# Shaping a nanobody against BolA-like protein 3

The starting design is a 124-residue nanobody that sits against BolA-like protein 3 from Rhabditidae, mainly through its CDR3 loop. All structures and binding effects here are computed, not measured.

Target sequence: MIRSARQALFASFRLHSSCCGHELTAAEQKMKEMLEKGIEGCTKVEVHDISNGCGSMYDVVVEATSFKGKAKVAQHKIVTGILREQIKDMHGLTIKTKAAS

Starting nanobody: EVQLLESGGGEVQPGGSLRLSCAASGFTLSSYSDSWYRQAPGKQREWVSTIYKNGRTEYAESVKGRFTISRDNAKNTLYLQMSSLRAEDTAVYYCATGIEYDDDDYGKVYKIYWGQGTLVTVKP

Predicted starting complex, target first:
Amino acid sequence: MIRSARQALFASFRLHSSCCGHELTAAEQKMKEMLEKGIEGCTKVEVHDISNGCGSMYDVVVEATSFKGKAKVAQHKIVTGILREQIKDMHGLTIKTKAAS
Amino acid sequence: EVQLLESGGGEVQPGGSLRLSCAASGFTLSSYSDSWYRQAPGKQREWVSTIYKNGRTEYAESVKGRFTISRDNAKNTLYLQMSSLRAEDTAVYYCATGIEYDDDDYGKVYKIYWGQGTLVTVKP
Repeated sequence: MIRSARQALFASFRLHSSCCGHELTAAEQKMKEMLEKGIEGCTKVEVHDISNGCGSMYDVVVEATSFKGKAKVAQHKIVTGILREQIKDMHGLTIKTKAAS
Repeated sequence: EVQLLESGGGEVQPGGSLRLSCAASGFTLSSYSDSWYRQAPGKQREWVSTIYKNGRTEYAESVKGRFTISRDNAKNTLYLQMSSLRAEDTAVYYCATGIEYDDDDYGKVYKIYWGQGTLVTVKP
């Protein structure tokens, strides 16, 4: 009988805790709703906690028709302005924006 | 892992001085623009000072002439030398670094890292 070698599966320990398909936390959902309400013409809003649920690091994606003609800095400032209270508790925030057609 | 850790806060008399430090790990401060912000109770976080990649500095009008931002590249540490402190300078002070990335889908992407903050109290 061949003994099954114990495989030490040290697969990559890099986590995809913020990948698409995860259920939104209450904090993620609240911020998503704030962005959708605060930005006219949203076609895509994603908010992901990338800190393994600690609530300290977030990725934010916003595509909106109202961003048309605005420089990237202006688009990013709109996002940070809407989320200003939430940012107080963050240690990181990634902002990806573009204009939607 | 990117981290920013502030220290050097405390209580000080009006007219006094403090030096705040922000130790960075996981990235090189001199590759980006680095800033100090502050937040008094019940107020929005406000910009205080920035040191740019090329070493140029800028200050909010309310702190000009009293605060000096600097960076020690060998220690990867950002400083805020505060002098002539006033009651309105009472706040939690945060360091922050904005890092730009290129993304295949979104072009320029902006990432802001903030420290936990260090409290400065100017006693009456």

The binder's Tyr110 and Ile112 pair backbone to backbone with Ile95 and Leu93 in a target strand, and its framework Trp114 continues the pairing at target His91. Binder Tyr106 lies against the target's Val61, Glu63 and Lys96 to Lys98, and hydrogen-bonds to Lys44 and Glu63. Nearby, binder Asp103 forms a salt bridge with target Lys96.

Each candidate makes replacements in the best binder so far, called the template, and is compared with it.

## Candidate 1

Q: Could you tell me whether I112L loses or gains affinity?

A: Neither, by prediction, so the template stays. Leucine keeps the backbone hydrogen bond to target Leu93, which needs no particular side chain. Binder Trp114 adds a hydrogen bond to target His91, without evident benefit.

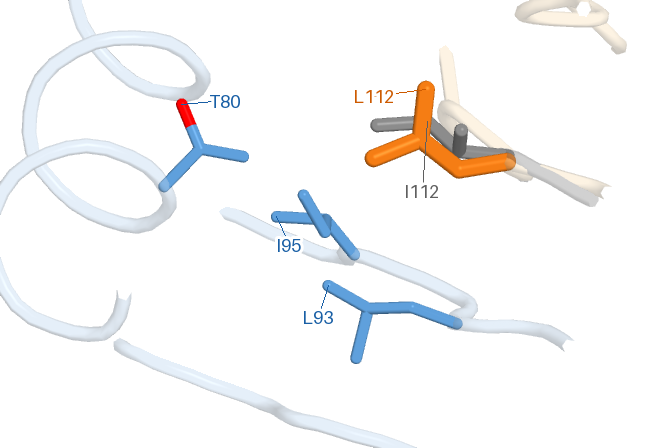
I112L beside target Thr80, Leu93 and Ile95, with the old side chain gray, the new one orange and target residues blue. Only one of the repeated predictions is pictured each time, with dashes for its possible hydrogen bonds; some don't hold up in repeat predictions, and the text doesn't count them.

## Candidate 2

Q: True or false: V109L/K111L would boost affinity.

A: False; predicted affinity falls sharply. In the template, Val109 rests on target Lys96 and Lys111 on target Thr94. The candidate has no reliable bound position. Leucine's shape may suit this strand poorly, but neither replacement can be blamed alone.

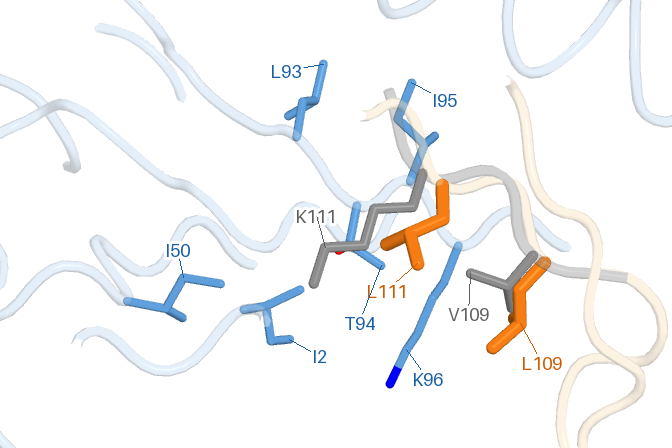
V109L/K111L with target residues including Leu93, Thr94, Ile95 and Lys96.

## Candidate 3

Q: What does D103E/Y106H do to affinity?

A: It is predicted to lower it greatly. Glutamate keeps the charge that paired with target Lys96 but reaches farther, while histidine offers less surface than tyrosine to target Val61 and Glu63. Either could spoil the fit, though the new contacts are uncertain.

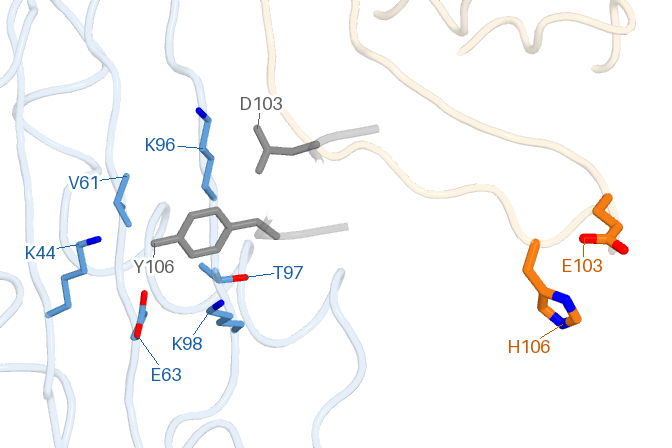
D103E/Y106H laid onto the template's pose, near target Lys44, Val61, Glu63 and Lys96.

## Candidate 4

Q: Is complex formation favored or disfavored by Y106S/Y110F?

A: Strongly disfavored, in the prediction, and no dependable complex emerges. Serine probably cannot span the patch that binder Tyr106 covered. Phenylalanine keeps the ring that lay on target His76 and drops only the hydroxyl, but its separate effect is unknown.

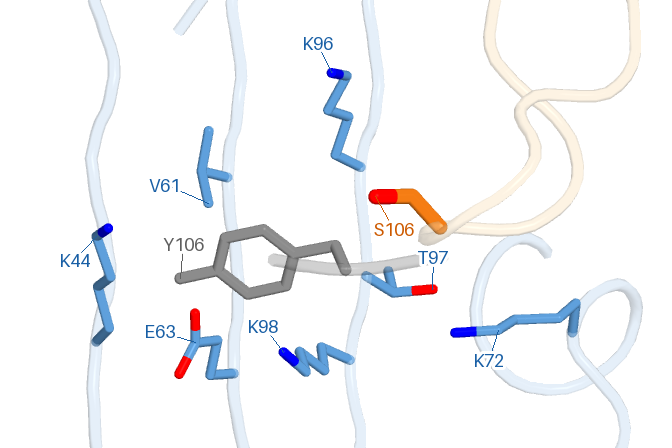
Y106S among target residues including Val61, Glu63, Lys72 and Lys96.

## Candidate 5

Q: Does the Y106H/Y113R candidate hold onto the target as well as the template?

A: No, its predicted hold is much weaker. Besides shrinking the ring at binder position 106, it puts a charge where Tyr113 lay against the target's nonpolar Met57. Both are plausible costs, though the candidate cannot be placed firmly enough to check.

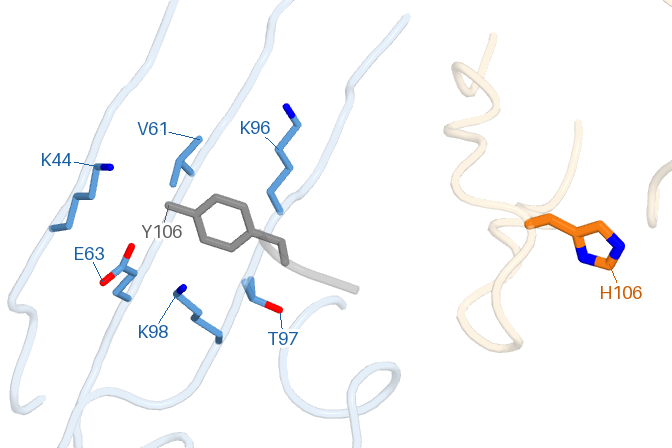
Y106H overlaid on the template's pose, beside target Lys44, Glu63 and Lys98.

## Candidate 6

Q: Does Y106N/I112V lose or gain affinity?

A: It loses a great deal of predicted affinity, and its placement is unclear. Asparagine can hydrogen-bond but has no ring to lay against target Val61 and Lys96, which may explain the loss. Valine also shortens the residue paired with target Leu93.

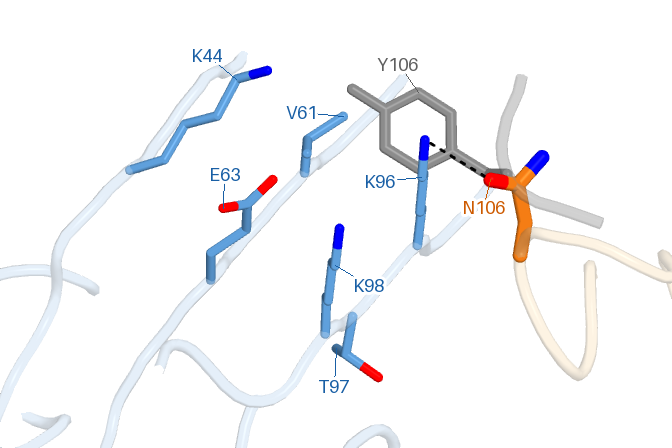
Y106N with target residues including Val61, Glu63 and Lys96.

## Candidate 7

Q: True or false: Y110N/K111W would strengthen binding.

A: False; computed affinity drops steeply. The binder gives up its ring against target His76 and gains a bulky one where lysine met target Thr94. Tryptophan may be hard to accommodate there, but no trustworthy structure confirms this or separates the replacements.

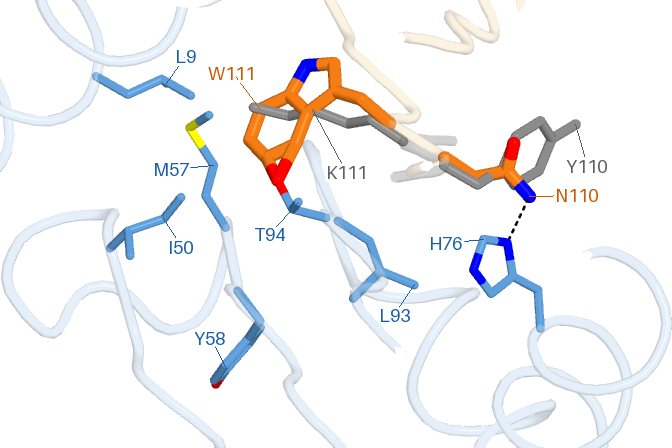
Y110N/K111W with target residues including His76, Leu93 and Thr94.

## Candidate 8

Q: What does K108Y do to affinity?

A: It lowers predicted affinity. Binder Lys108 only grazes target Lys72 and His76, and the tyrosine's location is uncertain, so the contacts do not explain the loss.

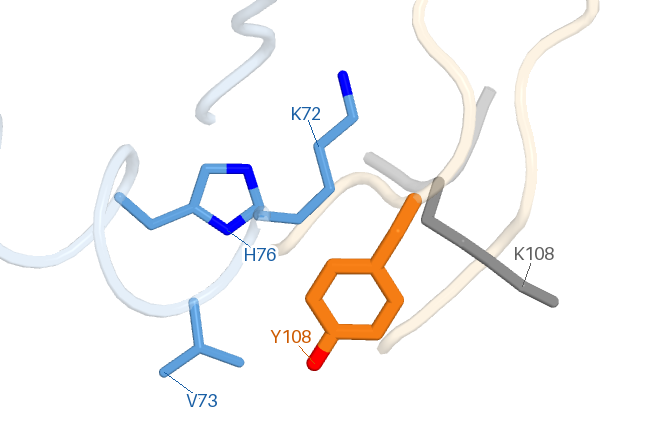
K108Y beside target Lys72, Val73 and His76.

## Candidate 9

Q: Does Y106R/K111Q favor or disfavor the complex?

A: It is predicted to disfavor it heavily. Arginine brings positive charge to a patch lined by target Lys44, Lys96 and Lys98, perhaps outweighing any attraction to Glu63. Glutamine also alters the side chain that met target Thr94. Neither new residue is reliably placed.

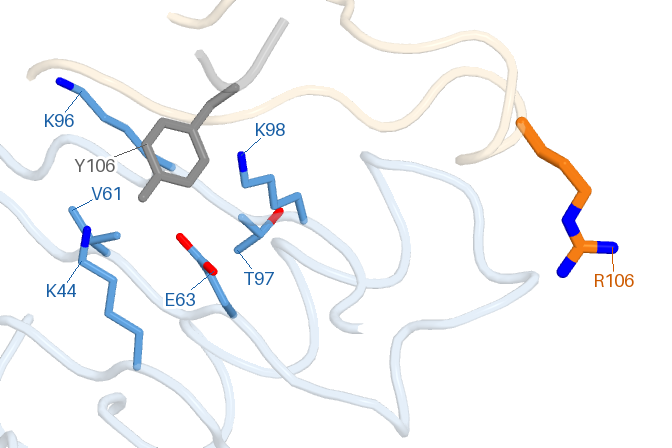
Y106R laid onto the template's pose, near target Lys44, Glu63, Lys96 and Lys98.

## Candidate 10

Q: Does the binder hold on as well with Y110F/K111F?

A: No, it is expected to hold less well, and its arrangement is unresolved. The ring that met target His76 loses its hydroxyl, and a rigid ring replaces the flexible lysine by target Thr94. Replacing binder Lys111 has repeatedly accompanied losses, though always alongside another change.

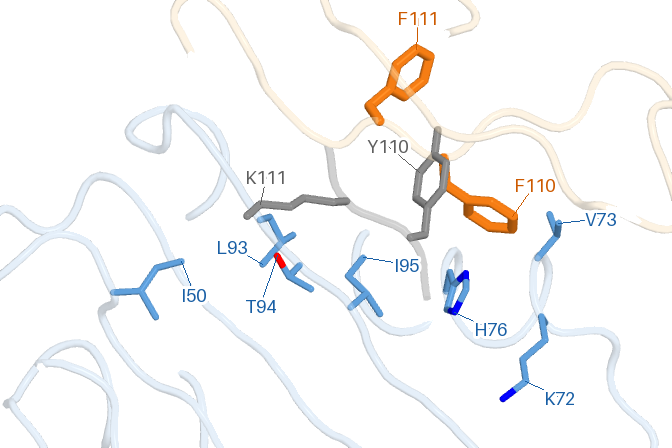
Y110F/K111F overlaid on the template's pose, near target His76, Thr94 and Ile95.

## Candidate 11

Q: Could you say whether S33D/Y110A loses or gains affinity?

A: It gains predicted affinity and becomes the template. Alanine still touches target His76 and keeps the backbone bond to Ile95, so neither contact requires a ring. Binder Asp33, in CDR1, makes no lasting contact, although its charge may suit this lysine-rich surface. Either replacement could be responsible.

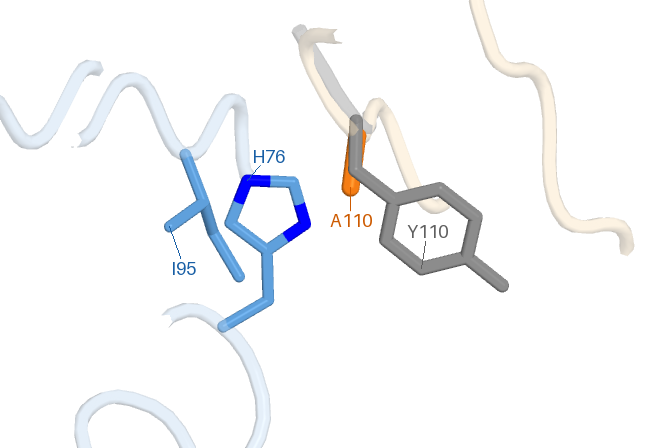
Y110A beside target His76 and Ile95.

## Candidate 12

Q: True or false: G98I would boost affinity.

A: True, computed affinity rises, and G98I joins the template. Neither residue steadily touches the target, so contacts do not explain the gain. Exchanging flexible glycine for branched isoleucine may steady the base of CDR3.

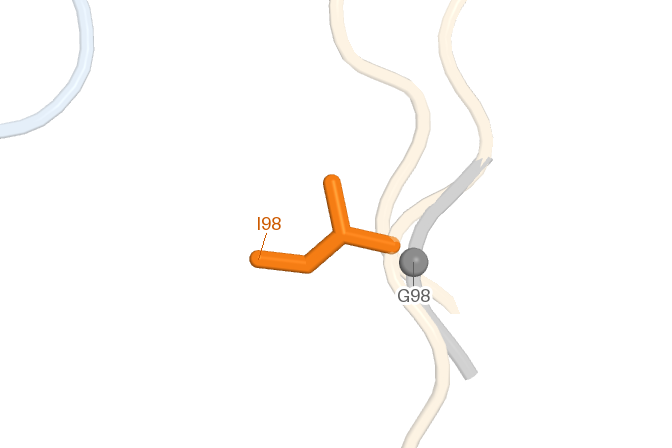
G98I, with no target residue close enough to draw.

## Candidate 13

Q: What does Y106F/V109W do to affinity?

A: It lowers predicted affinity severely, leaving no convincing complex, and the template stays. Phenylalanine lacks the hydroxyl for hydrogen bonding to target Lys44 and Glu63, while tryptophan may crowd target Lys96 where valine fitted. The two effects cannot be separated.

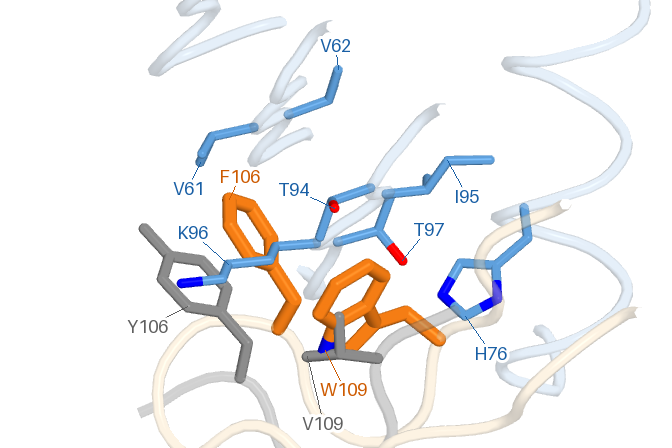
Y106F/V109W laid onto the template's pose, near target Val61, Thr94 and Lys96.

## Candidate 14

Q: Is complex formation favored or disfavored by K53S/I112L?

A: Strongly favored, by prediction, and this becomes the template. The binder shifts, and Ser53 in CDR2 hydrogen-bonds to target Lys77, which the old lysine may have repelled. Leu112 keeps the backbone bond and now nestles against target His91, Gly92 and Leu93. Binder Tyr32 gains contacts with target Val73 and His76, while the binder's Arg45, Lys111 and Trp114 release target Lys88, Thr94 and Ile87, respectively.

I112L alone was neutral on an earlier template, which suggests that the gain needs K53S or the combined changes.

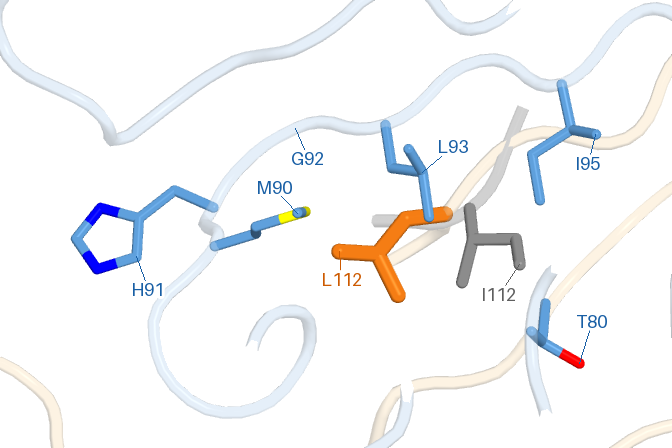
I112L with target residues including His91, Gly92 and Leu93.

## Candidate 15

Q: Does the D34N/A110Y candidate hold on as well as the template?

A: No, its modelled hold is far weaker, so it is dropped. Tyrosine makes the same contacts as alanine with target His76 and Ile95, but the binder shifts and its Tyr32 leaves target Val73 and His76. New contacts with target Thr94, Ile87 and Met90 apparently do not compensate. The larger ring may displace Tyr32, although D34N, which removes a charge without steadily touching the target, could also contribute.

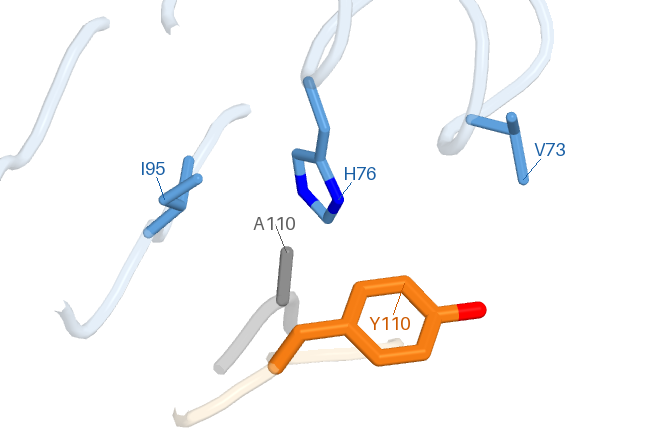
A110Y beside target Val73, His76 and Ile95.

## Candidate 16

Q: Does N54D/K108V lose or gain affinity?

A: It loses predicted affinity, and the template stays. Valine keeps lysine's contacts with target Lys72 and His76, and binder position 54 has no steady partner before or after. The binder's Asp33 gains a salt bridge to target Lys77, and its Ile98 and Glu100 meet target Thr80 and Val73. However, binder Tyr32 again loses target Val73 and His76, which may outweigh those additions.

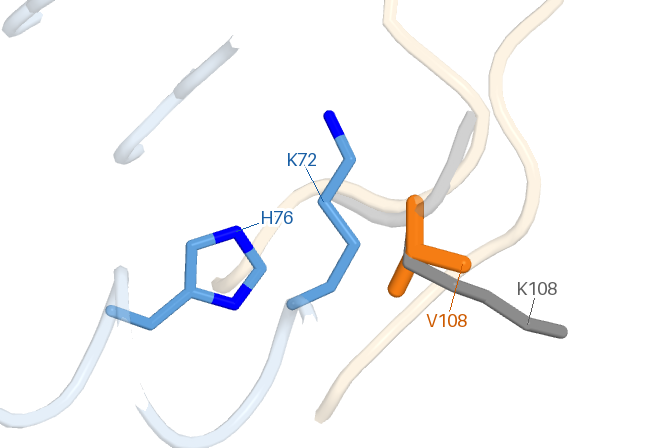
K108V beside target Lys72 and His76.

## What the target wants

The best design is candidate 14, carrying S33D/K53S/G98I/Y110A/I112L. It is predicted to bind far better than the start, with a confidently modelled interface.

Final nanobody: EVQLLESGGGEVQPGGSLRLSCAASGFTLSSYDDSWYRQAPGKQREWVSTIYSNGRTEYAESVKGRFTISRDNAKNTLYLQMSSLRAEDTAVYYCATIIEYDDDDYGKVAKLYWGQGTLVTVKP

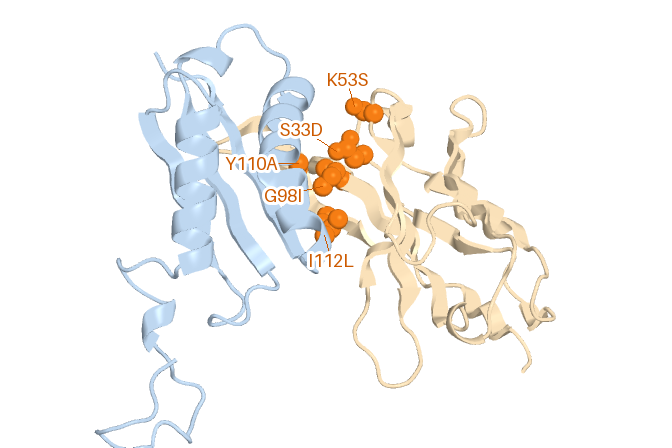
The final complex, with the target pale blue, the binder pale orange and side chains that differ from the start as orange spheres.

The predictions favor a binder whose backbone at positions 110, 112 and 114 pairs with target Ile95, Leu93 and His91, with Tyr106 supplying a broad ring and a hydroxyl beside target Glu63. The best combination has small alanine at 110, nonpolar leucine at 112 and small, polar serine at 53, facing target Lys77. Isoleucine at binder position 98 is the only improvement shown in isolation.

Binder Tyr32 against target Val73 and His76 appears worth preserving. The final model also sets the binder's Tyr37, Trp47 and acidic Glu58 around target Lys88, and its Tyr52 against target Arg84, though these positions are untested.

The predictions argue against replacing binder Tyr106, enlarging Val109, making Lys111 bulky and hydrophobic, or putting tyrosine at 108 or back at 110. Except for K108Y, these cautions rest on paired replacements, so they mark likely risks rather than isolated causes.